Q: One arginine on a target helix lies surrounded by residues from both antibody chains. It belongs to a dimethylmenaquinone methyltransferase from Pseudomonadota, and the binder is an Fv.

The target sequence, possibly a single domain, is: MDLSTRKQALEARRAELTGHLSAVEQALDAPMPKDWEDRSSERQGDEVLESLGLAEQDELRRIDAALARVREGSYGICAGCGALISDARLDLLPATPFCRTCARGTQR

The starting Fv is: VH: QVQLQQSGPELVRPGVSVKISCKGSGYTPKPVGYHWVKQSHAESLEWIGVIITGLGLTNYNQKFKDKATMTVDISSSTAYLELARLTSEDSAIYYCARENPKDQDVEYWGQGTLVTVSS VL: DIVMTQTPKFLLVSAGDKVTITCKASQSVYDLLTWYQQKPGQSPKLLIYYASTRNAGVPDRFTGSGYGTDFTFTISTVQAEDLAVYFCQQDLQTPLTFGGGTKVEIK

Predicted starting complex, target first:
Amino acid sequence: MDLSTRKQALEARRAELTGHLSAVEQALDAPMPKDWEDRSSERQGDEVLESLGLAEQDELRRIDAALARVREGSYGICAGCGALISDARLDLLPATPFCRTCARGTQR
Amino acid sequence: QVQLQQSGPELVRPGVSVKISCKGSGYTPKPVGYHWVKQSHAESLEWIGVIITGLGLTNYNQKFKDKATMTVDISSSTAYLELARLTSEDSAIYYCARENPKDQDVEYWGQGTLVTVSS
Amino acid sequence: DIVMTQTPKFLLVSAGDKVTITCKASQSVYDLLTWYQQKPGQSPKLLIYYASTRNAGVPDRFTGSGYGTDFTFTISTVQAEDLAVYFCQQDLQTPLTFGGGTKVEIK
Repeated sequence: MDLSTRKQALEARRAELTGHLSAVEQALDAPMPKDWEDRSSERQGDEVLESLGLAEQDELRRIDAALARVREGSYGICAGCGALISDARLDLLPATPFCRTCARGTQR
Repeated sequence: QVQLQQSGPELVRPGVSVKISCKGSGYTPKPVGYHWVKQSHAESLEWIGVIITGLGLTNYNQKFKDKATMTVDISSSTAYLELARLTSEDSAIYYCARENPKDQDVEYWGQGTLVTVSS
Repeated sequence: DIVMTQTPKFLLVSAGDKVTITCKASQSVYDLLTWYQQKPGQSPKLLIYYASTRNAGVPDRFTGSGYGTDFTFTISTVQAEDLAVYFCQQDLQTPLTFGGGTKVEIK
């Protein structure tokens, strides 16, 4: 898979996440209900939406970093050891900066 | 072509520490992962962690973080696993294993080191 | 941690039988699944990686399939030397985790 196709896949996922995060922000800005019980229920839903938003913001940051590596000419080069990241791995994990070996050593 | 030779069996009392060696063949300039695996019985394999040569990186399964210490001596191509303050729950076969260079699968295994902790 | 659930735990079969072992992951591991064979008194031997690719020298009676969470390992015509414990292992993320093993015995 060539670099142009890799870039397009990252940009498509970025657009999807950006759209979903905008919808989450809009839901969190909705007016508070007047009723105390309704406020409690909506507050539980807001906590779920905030958690989803944080996870998607983290993915967005990883995608933006990968796009920066595309621009810099370093995409597909392991940040840990400098070896090429296999196409099979980039097919599965397009935003990864690490080969399998280095990912195992840095993953928590 | 990769051969891993582990140190021999250990019969020890509770509270003692042991250090298991795993000698690889030849020098490798590329960073490579050495994995350690505990086998408590025939149907139980647990990943202890990985140490990556040349980069100074280690990653431990949280279950073993306070039990195991992994080191490597590059000059002798030898990986080590130290197990601290042994109890009967630590009695097991311990394997070292090394990644292949092609796909980085955990492919090459030592013969295993039996550790028996007896009172 | 990704939990690997392997079934069955035990098979007693006759030579020539087909053996089927399944492995389920608690979340998608794509095709990052490895099958090991461990004969009595030996260390694990890598048979299949990337869910379906046989390692060099592995007979073609051993096959693997699956993607995502559900994986199958098959011995098409089991032989006496296939007496072993078989393990699946996921390699998507650390800690690397194994299935509980399947002991295959030959009558």

How do they meet?

A: That arginine is target R104, which forms salt bridges with heavy E99 and light D91. Light D91 also pairs with target R100, while heavy Q104 lies along target C99, R100 and T101. Numbering is sequential along each chain, not an antibody scheme. All structures and binding effects here are computed predictions, not laboratory measurements.

Q: What does light L32->E do?

A: It is expected to make no real difference. The CDR-L1 glutamate keeps the leucine's contact with target L92 and adds a salt bridge to target R100, which light Y50 now touches too. These contacts bring no clear gain, so the starting design remains the current lead.

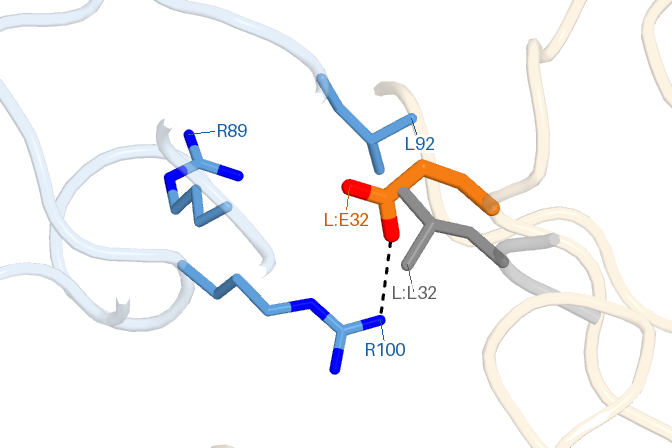
Light L32->E is shown with the old side chain in gray, the new one in orange, and target R89, L92 and R100 in blue. Dashes in these pictures mark polar contacts in a single prediction; the text counts only contacts that most of the models share.

Q: What about heavy Q104->T / light T94->D?

A: This design comes out far behind in the prediction, with no reliable placement on the target. Heavy Q104, in CDR-H3, hydrogen-bonds to the backbone of target R100 and T101 and to the T101 side chain, a network threonine may be too short to reach. Light T94 rests against target R104, so either swap could be responsible.

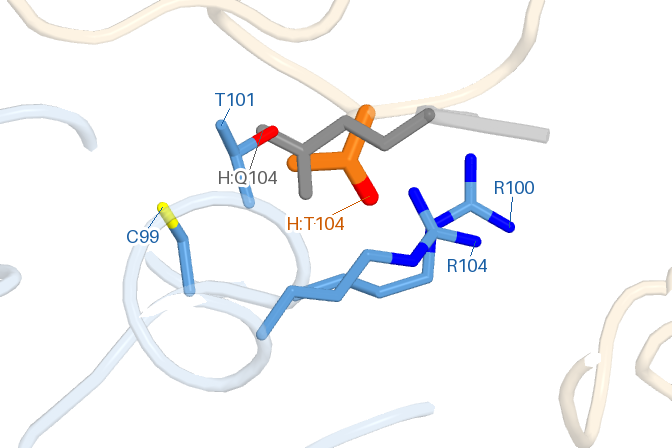
Heavy Q104->T is shown with target C99, R100, T101 and R104.

Q: And heavy V32->A / heavy I52->H / heavy D103->E?

A: These are expected to hurt badly, leaving the binding position uncertain. Heavy I52 sits against target T101, heavy V32 grazes it, and heavy D103 bonds to target R100 through its own backbone. A polar histidine ring may suit T101 less than isoleucine does, though it is not tested alone.

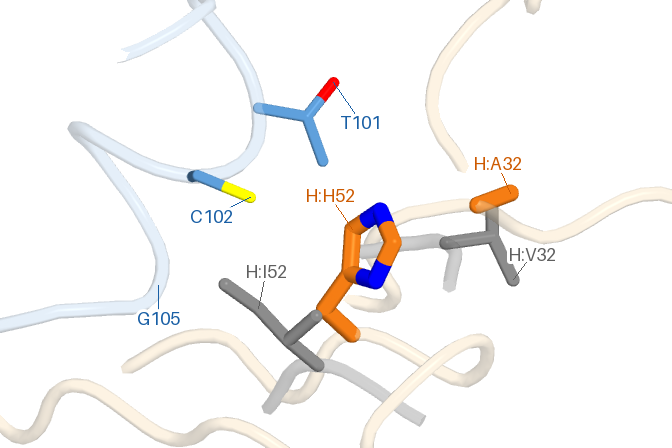
Heavy I52->H and heavy V32->A appear beside target T101, C102 and G105.

Q: How does heavy T58->D / heavy D105->N / light Q93->F fare?

A: It comes out ahead in the prediction and becomes the current lead. Heavy N105 replaces a salt bridge to target R100 with a neutral hydrogen bond. Heavy D58 only skims target G105, as threonine does, and light F93 has no lasting contact. Heavy L55 gains target C81 and light Y50 gains target R100, while heavy H35 leaves target R104. The contacts don't single out a cause.

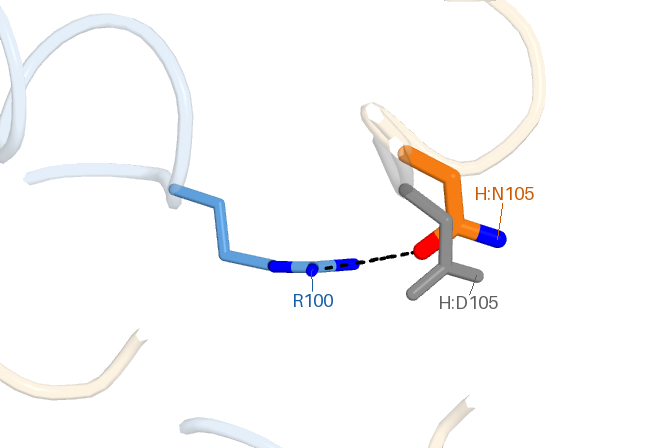
Heavy D105->N is drawn with target R100.

Q: What happens with light D91->S?

A: This single swap is expected to hurt severely, and no dependable complex emerges. The CDR-L3 aspartate bridges both target R100 and R104. Serine is shorter and uncharged, so it probably leaves two neighbouring positive charges without their shared partner.

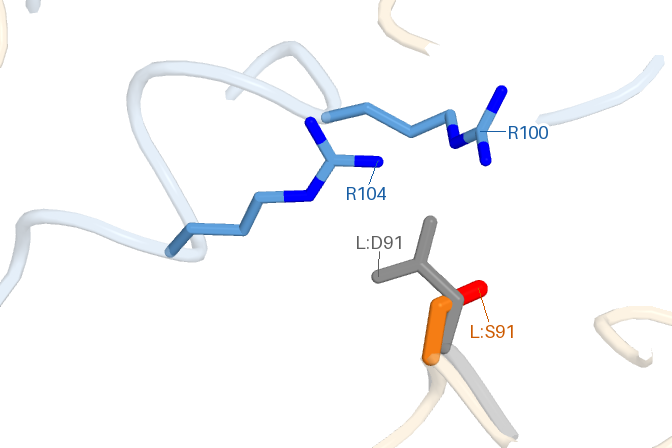
Light D91->S is laid onto the earlier pose, with target R100 and R104.

Q: How about heavy D58->I / heavy K102->E / heavy Q104->K?

A: The prediction puts it far behind, in a different orientation. Heavy K104 lies against target L92, with the glutamine's hydrogen bonds gone. Heavy E102 just brushes target R100, and heavy I58 makes no stable contact. Lysine cannot accept hydrogen bonds and may be repelled by the arginines, a plausible but unisolated cause.

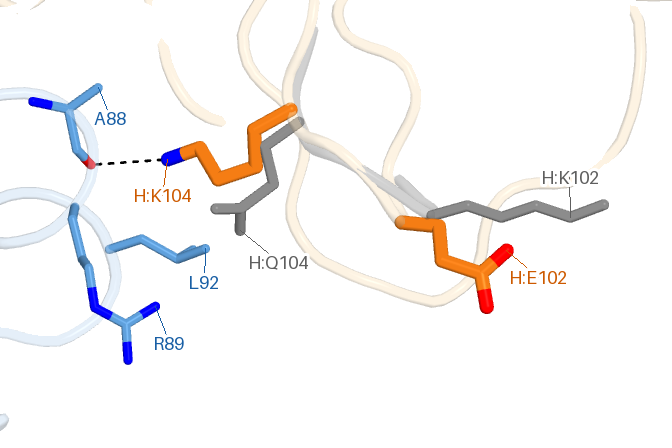
Heavy Q104->K and heavy K102->E are shown near target A88, R89 and L92, with the old binder laid onto the new pose.

Q: And heavy L57->F / light Y50->V / light D91->E?

A: This combination is expected to hurt. Light E91 keeps the bridge to target R100 but loses the one to R104, hinting that length matters as well as charge. Light V50 still touches target R100 but cannot make tyrosine's hydrogen bond. Heavy residue 57 moves from the edge of target G105 to target M1 and D91, suggesting a shifted fit.

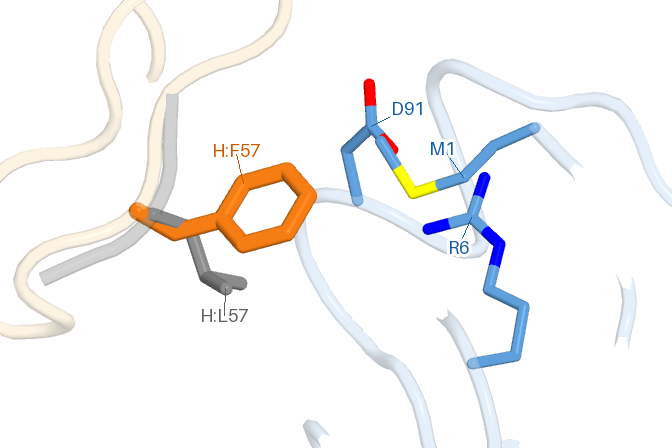
Heavy L57->F appears with target M1, R6 and D91, the old binder laid onto the new pose.

Q: What comes of heavy L55->I / heavy N59->K?

A: A large predicted setback, with no trustworthy docking. Both positions are in CDR-H2, where heavy L55 contacts target C81, and heavy N59 bonds to the target R104 backbone and lies against G105. Lysine may be too long and too positive for that spot, though isoleucine's branching could also matter.

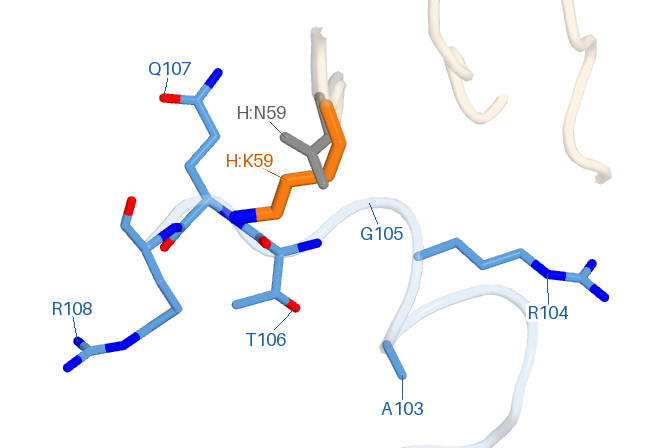
Heavy N59->K is laid onto the earlier pose, beside target A103 through R108.

Q: What about heavy L55->V / heavy D103->F / light L96->G?

A: It comes out behind in the prediction. Heavy V55 touches target G80 and C81, and nearby heavy residues gain contacts with target C81 and C102. However, heavy F103 loses the backbone bond to target R100, heavy Q104 and N105 each lose a hydrogen bond, and light G96 and T94 no longer touch target R104. Extra packing near the cysteines apparently doesn't compensate.

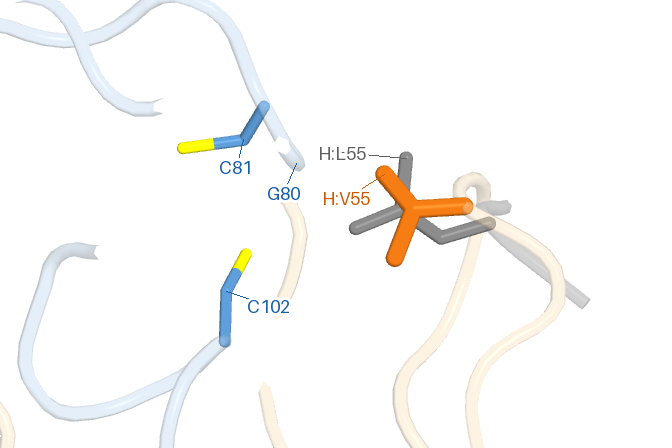
Heavy L55->V is shown with target G80, C81 and C102.

Q: And heavy P31->E / heavy E99->Q / heavy Q104->K?

A: Together they are expected to hurt greatly, and the Fv finds no convincing position. Heavy P31 is only marginally in contact, but heavy E99 bonds to target T101 and pairs with R104. Neutralizing it while adding a lysine probably makes CDR-H3 too positive for this site.

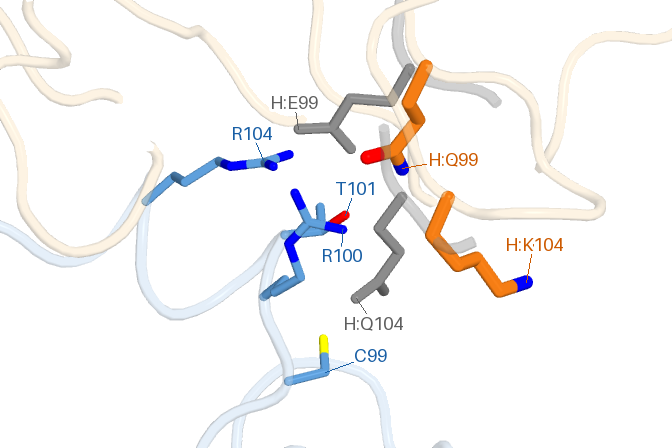
Heavy Q104->K and heavy E99->Q are laid onto the earlier pose, with target C99, R100, T101 and R104.

Q: What does light T94->S do?

A: It falls behind in the prediction. The CDR-L3 threonine leans on target R104, whereas serine touches target Q107 instead, and heavy P31 gains target C81. Serine keeps the hydroxyl but lacks the methyl group, which likely helps cradle the arginine.

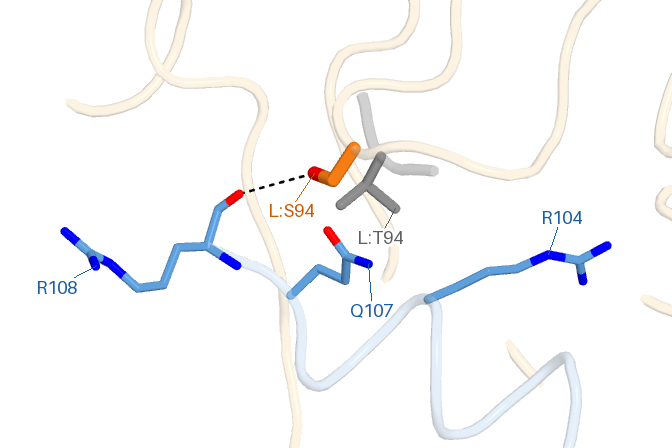
Light T94->S is drawn with target R104, Q107 and R108.

Q: How does light D31->K / light L32->E turn out?

A: The pair is expected to help and joins the current lead. Light L32 has no consistent contact at this stage, but glutamate bridges target R89 and R100. Light K31 settles against target L92, which aspartate only grazes, and light T94 gains a bond to the target Q107 backbone. Since light L32->E alone is neutral in the starting design, the gain may depend on the lysine or the intervening swaps.

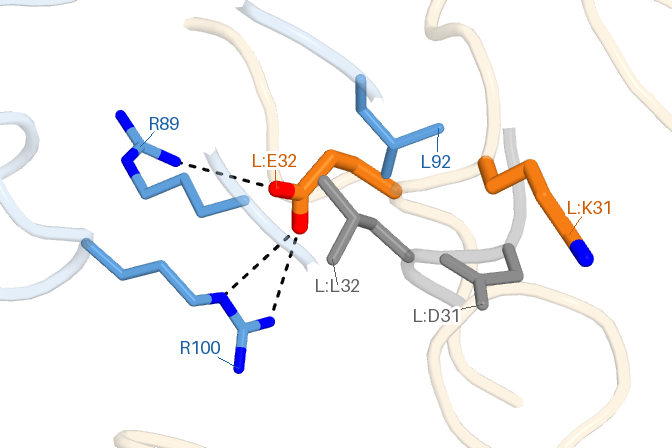
Light L32->E and light D31->K appear with target R89, L92 and R100.

Q: And heavy I52->R / heavy D103->I / light F93->L?

A: They come out far behind in the prediction, without a credible arrangement. Light F93 hardly reaches the target, but heavy I52 covers target T101 and heavy D103 bonds to target R100. A long, positive arginine may fit poorly against T101, though the effects can't be separated.

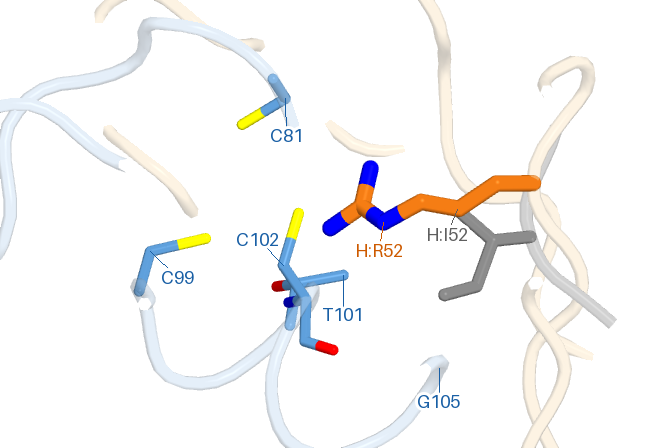
Heavy I52->R is shown with target C81, C99, T101, C102 and G105.

Q: What about heavy L55->V / light D91->Y?

A: Expect this to hurt a great deal, as the modelled complex becomes unreliable. Heavy V55 can still reach target C81 in an earlier design, so suspicion falls on the tyrosine, which puts a bulky neutral ring where aspartate pairs with target R100 and R104.

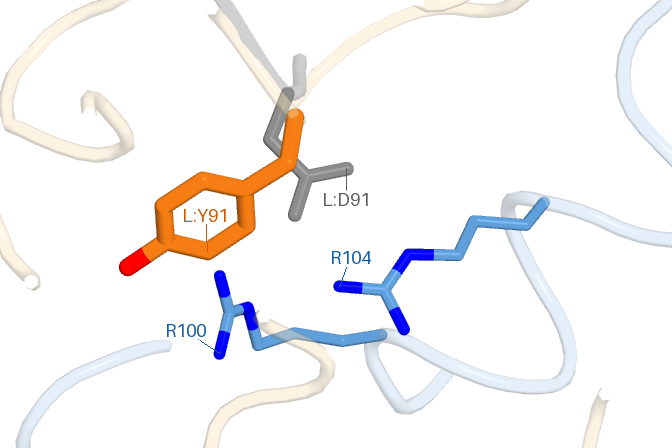
Light D91->Y is laid onto the earlier pose, with target R100 and R104.

Q: How about heavy N59->D / heavy N105->R / light Y50->H?

A: The prediction places it far behind, with no well-defined fit. Aspartate cannot donate the hydrogen bonds that heavy N59 may be giving the backbone of target R104 and Q107. Heavy R105 would put a like charge beside target R100, and histidine shrinks the light-chain ring covering target L92 and R100. Any of these could contribute.

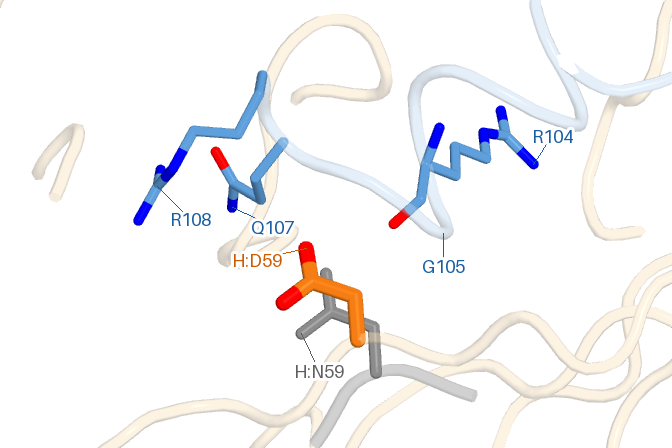
Heavy N59->D is drawn with target R104, G105, Q107 and R108.

Q: And light Y30->L?

A: It is expected to help and becomes part of the current lead. The CDR-L1 tyrosine touches only target L93, whereas leucine contacts both L92 and L93, and light Y50 gains target A88. The smaller aliphatic side chain seems to nest better against this hydrophobic patch.

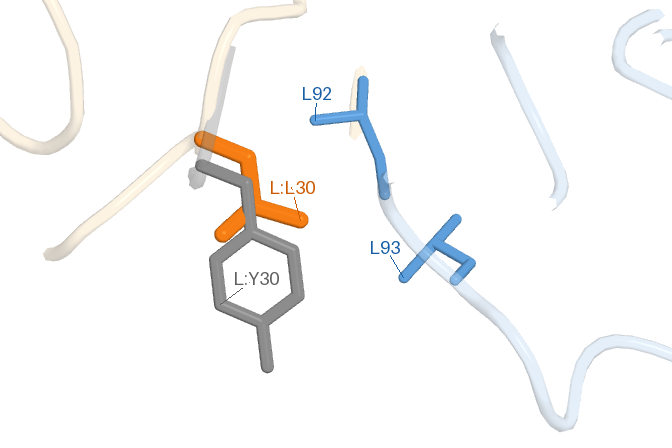
Light Y30->L appears with target L92 and L93.

Q: What happens with light D91->Y / light L92->S / light F93->H?

A: These swaps are expected to hurt substantially, leaving the placement unresolved. Tyrosine again removes the charge serving target R100 and R104, and serine drops the hydrophobic side chain resting on target L93. Light F93 only skims target Q107. Blame can't be assigned to one swap.

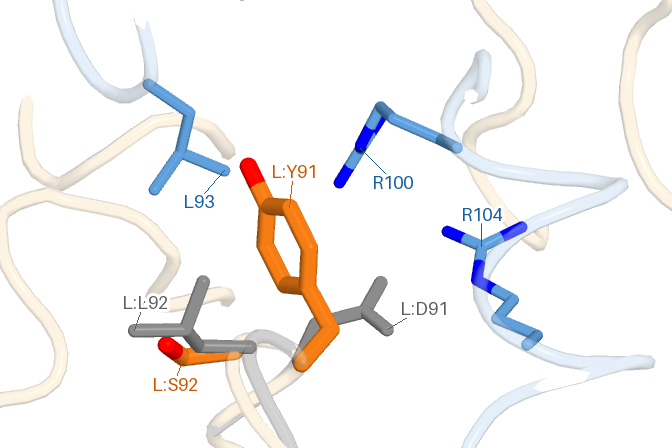
Light D91->Y and light L92->S are laid onto the earlier pose, with target L93, R100 and R104.

Q: Which design is best overall?

A: The one carrying heavy T58->D / heavy D105->N / light Y30->L / light D31->K / light L32->E / light Q93->F. It comes out far ahead of the start in the prediction, with moderate confidence in its interface.

Its sequence is: VH: QVQLQQSGPELVRPGVSVKISCKGSGYTPKPVGYHWVKQSHAESLEWIGVIITGLGLDNYNQKFKDKATMTVDISSSTAYLELARLTSEDSAIYYCARENPKDQNVEYWGQGTLVTVSS VL: DIVMTQTPKFLLVSAGDKVTITCKASQSVLKELTWYQQKPGQSPKLLIYYASTRNAGVPDRFTGSGYGTDFTFTISTVQAEDLAVYFCQQDLFTPLTFGGGTKVEIK

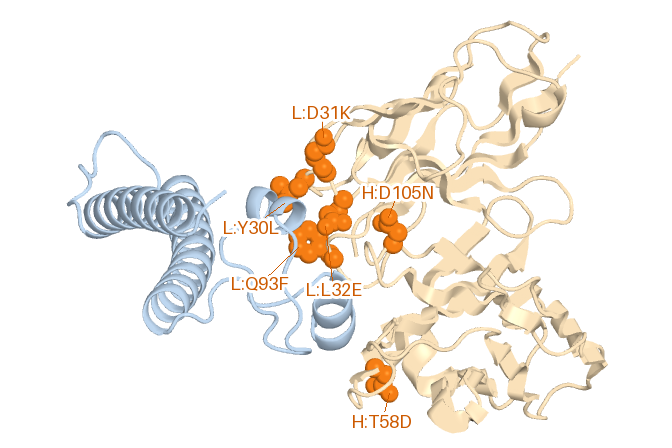
The final complex shows the target in pale blue, the binder in pale orange, and side chains differing from the start as orange spheres.

Q: What does this target want from a binder?

A: The predictions favor well-placed acids for its arginines: light D91 between target R100 and R104, heavy E99 at R104, and light E32 at R89 and R100. Neutral amides at heavy Q104, N59 and N105 supply hydrogen bonds. Compact packing comes from light L30 on target L92 and L93, heavy I52 on target T101, and light T94 on target R104.

The single swaps give the clearest advice: keep the charge of light D91 and the methyl of light T94, and prefer leucine to tyrosine at light 30. The combined swaps more tentatively warn against replacing heavy Q104 or adding positive side chains at heavy 52, 59 and 105.